Scientist: How does a small protein grip a surface where exposed methionines and a phenylalanine lie among polar and charged groups? That is the problem posed by this site on a STAS/SEC14 domain-containing protein.

The target is: MFNVTVDIERGCFESTIFGFWTLETISDFHRAVTEAGRRIQATGRAPISLCDYTGAMTQSQEVIAALTKMMENPIVRSRRVAMYTGDVMPRMQAVRATRNRPEFRFFTDKDEARAWLFAEEGDVSPQPVAA

The starting minibinder, of 94 residues, is: MKIKLKEGDVEVYLEVELSKKGITEKDKKELEEDKKKLREALKYFASKGKTLSVVLEINGKEFYFDGIPSKKEAEEFAEEQVKNVIKIHEALNQ

This is the structural model for those sequences.
Amino acid sequence: MFNVTVDIERGCFESTIFGFWTLETISDFHRAVTEAGRRIQATGRAPISLCDYTGAMTQSQEVIAALTKMMENPIVRSRRVAMYTGDVMPRMQAVRATRNRPEFRFFTDKDEARAWLFAEEGDVSPQPVAA
Amino acid sequence: MKIKLKEGDVEVYLEVELSKKGITEKDKKELEEDKKKLREALKYFASKGKTLSVVLEINGKEFYFDGIPSKKEAEEFAEEQVKNVIKIHEALNQ
């Protein structure tokens, strides 16, 4: 199971992950995050996202393999993804599934995750033309 | 508990058999024994700087965990595995 909500004004979508997943869940999740990302892109901004993984369960090998494939083939790529986690076993699965996505960062504290995710106004300078 | 080496990686295989009708006291004792063995194995290989993999088999179903990069994470894994095995067992039987 999951929930995805979009904050257009902040250019951010938030997801909450819970329950024991199936391949259908993966397909539905991929569609939901793609739609959220596209809504933000339509405003001329690269998305950022916050993922609540504190309620996540350990998932089957089949689901983790599908999640890994999804993570390696994003339709809409966020420029930063902050995940905050609870138990170590689900966290290890998520870290492995996202290992090829350098925009992901993992936290155990929601406030730290949010601080990192939104703390970039001075960091989002256009690439210097004369650099 | 079985330990395999694959080209510099270490794979720890933990097989758990649980009662279909619920978690018995025997099951709990075996889970605690598995926790102790797993803790020692994971800490040892983490101290060697090896990339670690764990395969947890619960009543014939496999759950994979890769990349335990620190001794602390290895210890946390061992401490949490009892709880997570129970949660997985309940999800698979409900």

Colleague: It meets the site with its fourth strand and second helix. All structures and binding outcomes here are computed, with nothing measured.

Scientist: Binder I68 touches target M92, and binder F77 touches target M89 and M92. How should I68F+F77Y rank against the parent sequence?

Colleague: Far below it in predicted binding, with no reliable pose. Both edits add bulk by the methionines, so crowding is plausible.

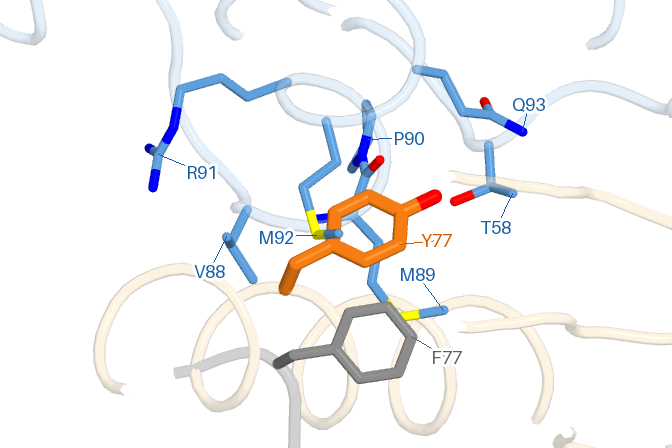
F77Y, overlaid on the earlier pose near target M89 and M92, with the old side chain gray, the new orange and target residues blue. Each close-up shows one of several predicted models, with close polar atoms joined by dashes; a bond that most other predictions lack is treated as absent in the text.

Scientist: Binder E80 lies against target D87, a like charge, and hydrogen-bonds to the target's V88 backbone. Could F77M+E80Y boost binding?

Colleague: No, predicted binding falls sharply, and the placement is again uncertain. Losing both the ring at the methionines and that hydrogen bond may be responsible.

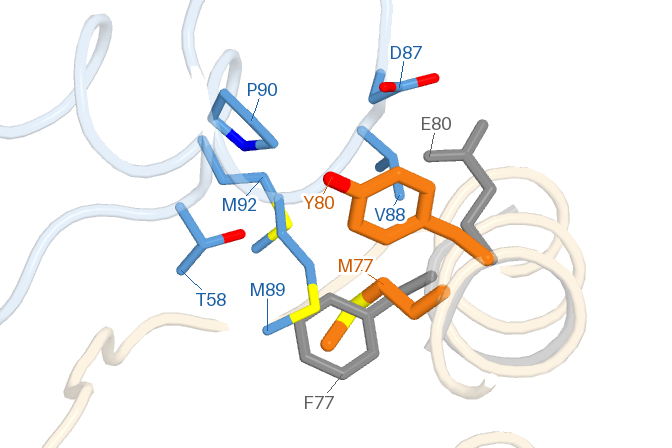
F77M+E80Y near target D87, V88, M89 and M92.

Scientist: Binder F63 rests on target F20, T58, Q59 and S60. Is F63Y+I68L tolerated, given I68's contact with target M92?

Colleague: No, much of the predicted affinity is lost. The pose shifts: Y63 keeps only target Q59 and S60, L68 leaves target M92, and binder L92 leaves target F20. Even conservative edits can apparently unseat this interface.

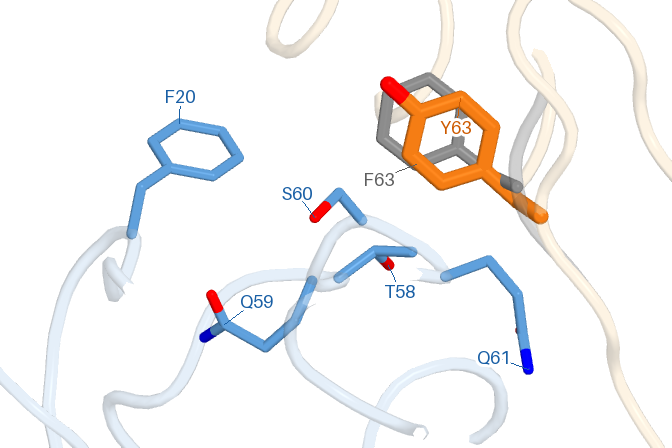
F63Y near target F20, T58, Q59 and S60.

Scientist: E33K+I68V changes a first-helix residue with no steady target contact and shortens the one on target M92. Where does it rank?

Colleague: Above the parent sequence in the predictions, so both edits carry forward. V68 only grazes target M92 and K33 makes no lasting contact, but binder K61 gains a salt bridge to target E62. That may help, though neither edit clearly explains it.

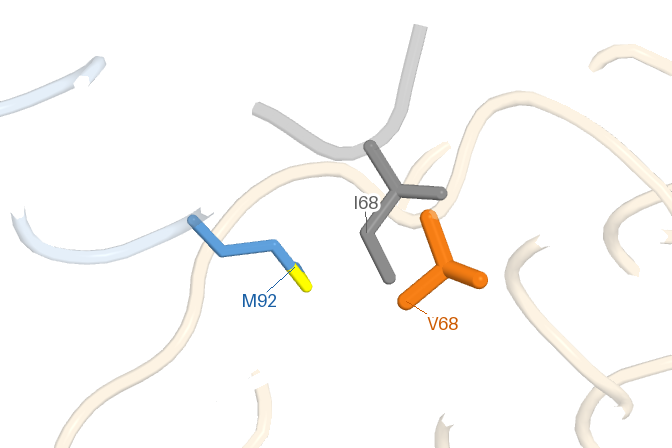
I68V beside target M92.

Scientist: Binder Y64 packs against target Q61, while binder E80 now hydrogen-bonds to the backbone of target V88 and M89. Could Y64L+E80I strengthen binding?

Colleague: No, it is predicted to weaken it. L64 still meets target Q61, and I80 touches target D87, V88 and M89. Isoleucine removes the charge repulsion but cannot make those hydrogen bonds, perhaps a poor trade.

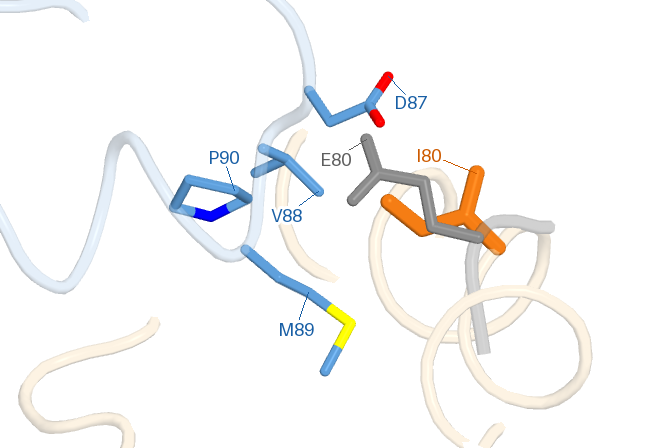
E80I near target D87, V88 and M89.

Scientist: Binder K61 and D66 form salt bridges with target E62 and R96, and the binder's own E62 shares a backbone hydrogen bond with target Q61. Is K61A+E62L+D66I tolerated?

Colleague: No, the predicted loss is large, and no dependable pose emerges. Removing both salt bridges probably leaves this strand poorly matched to its charged neighbours.

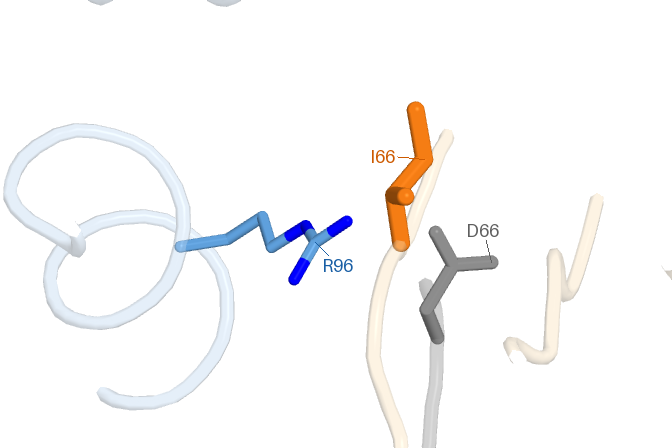
D66I beside target R96.

Scientist: How does E62K+V68I+E80S rank? In the binder, E62 bonds to target Q61, V68 skims target M92, and E80 bonds to the backbone beside target D87.

Colleague: Higher in predicted binding, making it the new parent sequence. I68 regains target M92, and binder S80 and N84 both hydrogen-bond to target D87. Replacing a repelling acid with a small donor plausibly helps, though the edits share the credit. K62 only brushes target Q61, which gains a backbone bond with binder Y64, and binder K61 loses its salt bridge.

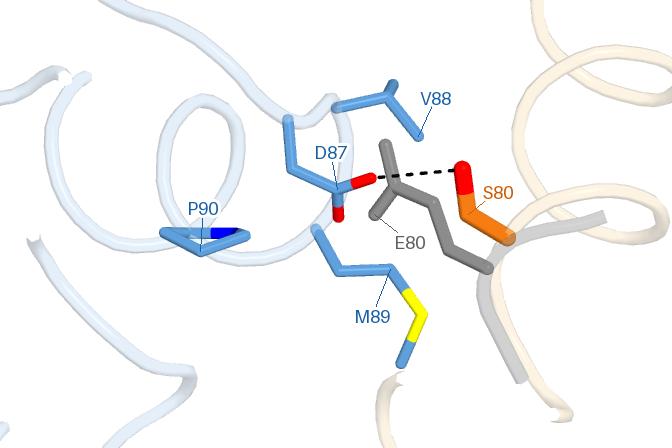
E80S near target D87, V88 and M89.

Scientist: Binder G22, in a loop, and D34, in the first helix, have no steady target contact. Could G22P+D34L improve binding?

Colleague: No, modelled binding drops steeply. Neither new residue reaches the target, yet binder S80 and N84 lose their bonds to target D87, which pairs with binder K87 instead. Proline may strain the loop and disturb the fold.

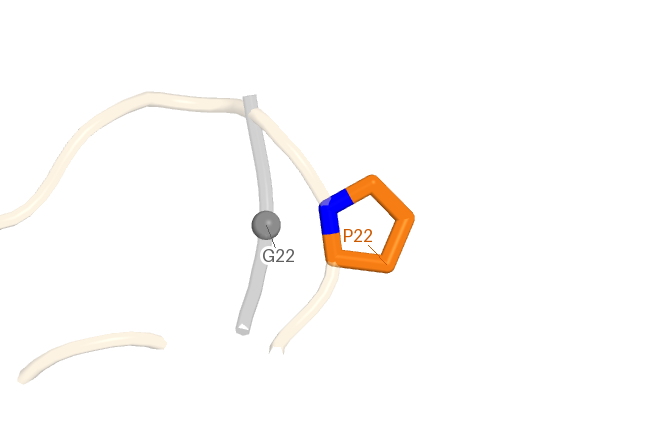
G22P, with no target residue close enough to draw.

Scientist: Binder K48 is away from the interface, and binder Q81 now just grazes target M89. Is K48L+Q81F tolerated?

Colleague: Yes, predicted affinity even improves, and both edits are kept. L48 stays clear of the target, F81 still only grazes target M89, and binder Y64 loses its backbone bond to target Q61. The contacts do not explain the gain.

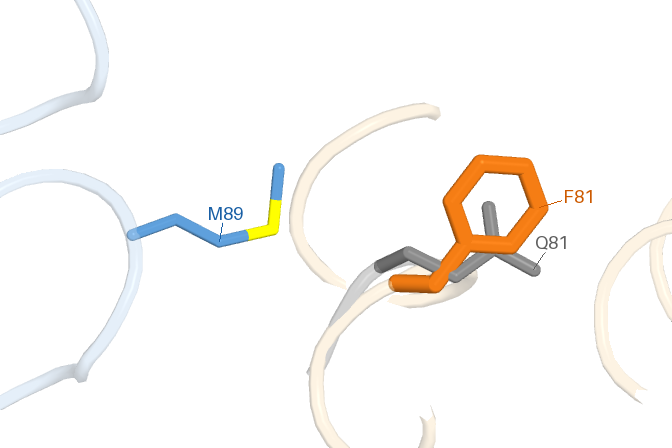
Q81F beside target M89.

Scientist: In this parent sequence, K62 has a backbone hydrogen bond with target Q61, and K87 lightly touches target M57. Where does K62L+K87L rank?

Colleague: About level in predicted binding, so the parent sequence stays. Both contacts persist, presumably because a bond between backbones asks little of the side chain and the other contact is marginal.

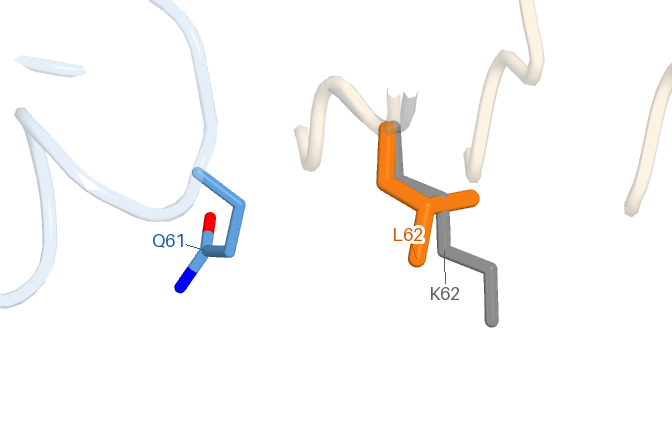
K62L beside target Q61.

Scientist: Could F63Y+Y64G+F81H boost binding? Binder F63 covers target F20, Q59 and S60, Y64 meets target Q61, and F81 skims target M89.

Colleague: No, the model expects weaker binding. Y63 exchanges target F20 for T58, G64 trades packing for a backbone bond to target Q93, and H81 remains marginal. The binder's D66 salt bridge and I68 packing also go. Both variants with Y63 lose its contact with target F20, hinting that the hydroxyl fits poorly.

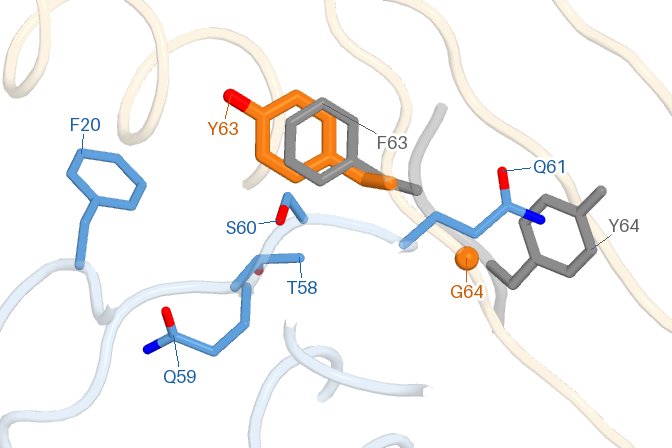
F63Y+Y64G near target F20, T58, S60 and Q61.

Scientist: Binder S53, in the third strand, and E79, in the second helix, make no lasting target contact. Is S53A+E79D tolerated?

Colleague: Yes, predicted affinity is essentially unchanged, and the parent sequence stands. These mild edits remain outside the interface.

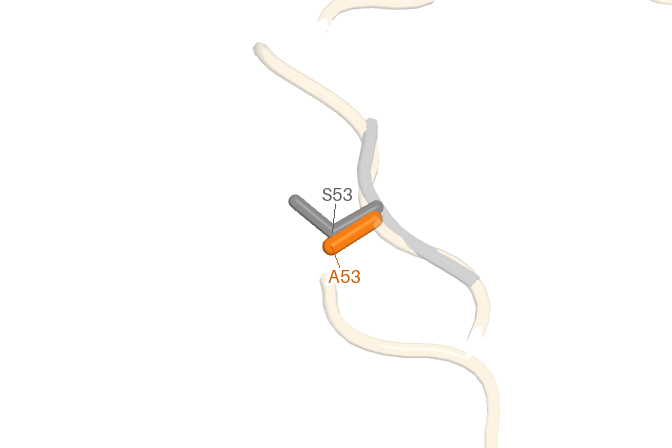
S53A, with no target residue within drawing range.

Scientist: Binder E76 touches target V88 and forms a salt bridge with target R91, while F77 sits on the two target methionines. How does E76K+F77W rank?

Colleague: Below the parent sequence, by prediction. W77 keeps both methionines and K76 keeps target V88, but the lysine puts a positive charge next to target R91. That repulsion is a likely cost, though tryptophan's bulk may contribute.

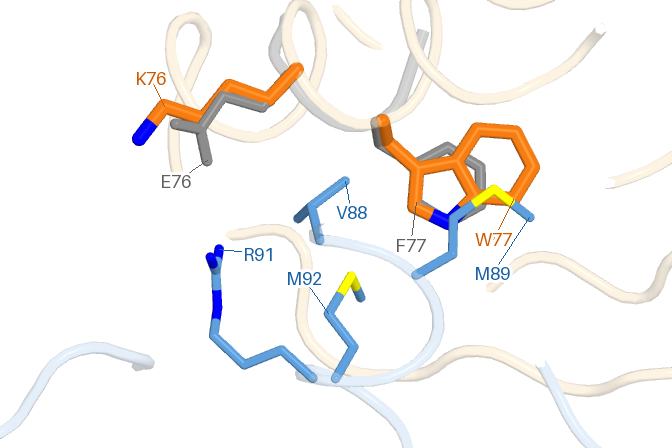
E76K+F77W near target V88, M89, R91 and M92.

Scientist: Could F63M+E76K help binding? It replaces the ring on target F20, Q59 and S60, along with the partner of target R91.

Colleague: No, computed binding is far weaker. M63 retains only target F20, and K76 scarcely reaches target V88. A flexible chain seemingly covers less of the target loop than a flat ring, compounding the lost salt bridge.

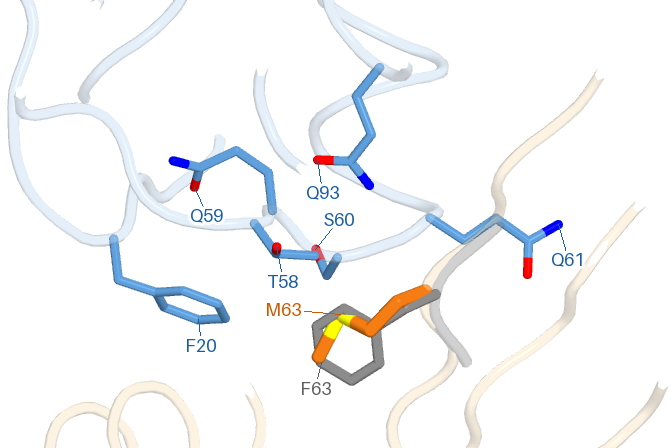
F63M near target F20, Q59 and S60.

Scientist: Binder L42, in the first helix, and S53 are off the interface, whereas S80 hydrogen-bonds to target D87. Is L42F+S53P+S80E tolerated?

Colleague: No, predicted affinity falls heavily. E80 regains its bond to the target's V88 backbone but faces target D87's charge again, and binder N84 loses a bond to target T58. F42 and P53 make no steady contact. Since earlier parent sequences accommodate E80, proline disrupting the strand may matter more.

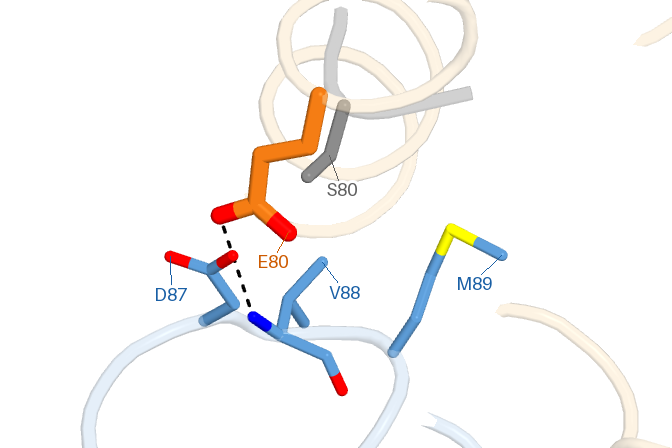
S80E near target D87, V88 and M89.

Scientist: Binder F65 packs against target T58, M89 and Q93, and F77 against target M89 and M92. Where does F65Y+F77S rank?

Colleague: Far below the parent sequence in the predictions. Y65 adds target M92, but S77 loses it. The binder's E76 salt bridge disappears, as do the S80 and N84 bonds to target D87. Serine probably leaves a hollow that loosens the helix's seating.

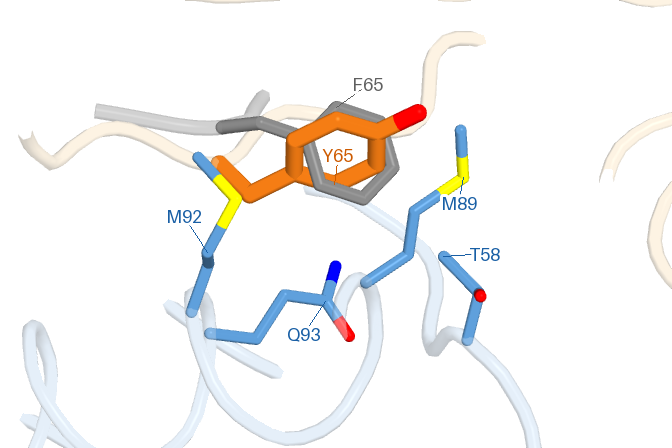
F65Y near target T58, M89, M92 and Q93.

Scientist: Which design comes out best overall?

Colleague: The one carrying E33K+K48L+E62K+E80S+Q81F, with isoleucine restored at 68. It has a confident modelled interface and is predicted to bind far better than the start.

Its sequence is: MKIKLKEGDVEVYLEVELSKKGITEKDKKELEKDKKKLREALKYFASLGKTLSVVLEINGKKFYFDGIPSKKEAEEFAESFVKNVIKIHEALNQ

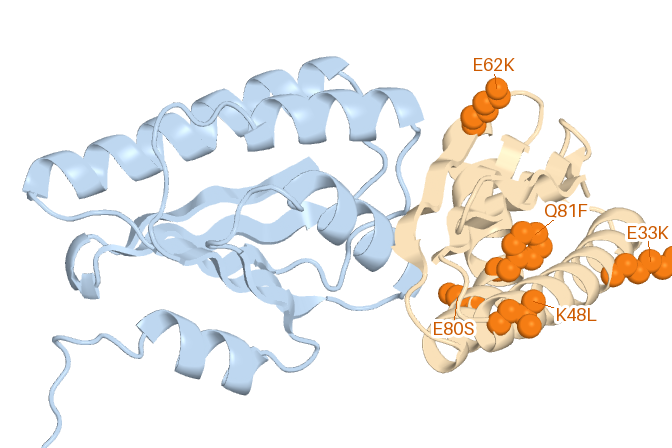
The final complex, with the target pale blue, the binder pale orange and side chains that differ from the start as orange spheres.

Scientist: So what does this target want from a binder?

Colleague: The predictions favor a nonpolar centre with matched polar edges. Binder F65 and F77 cover target M89, and F77 and I68 cover target M92. Binder F63, A91 and L92 gather at target F20, I88 meets target T58, and Y64 meets target Q61. Around them, acids at binder 66 and 76 pair with target R96 and R91, while target D87 receives hydrogen bonds from binder S80 and N84 and a salt bridge from K83. Binder 62 and 87 appear more forgiving.

Because the edits come in groups, individual preferences are inferences. Still, the predictions favor keeping phenylalanine at binder 63 and 77 and a branched aliphatic residue at 68. They argue against stripping the strand's charges, placing like charges beside target R91 or D87, and putting proline at binder 22 or 53, even though neither position touches the target.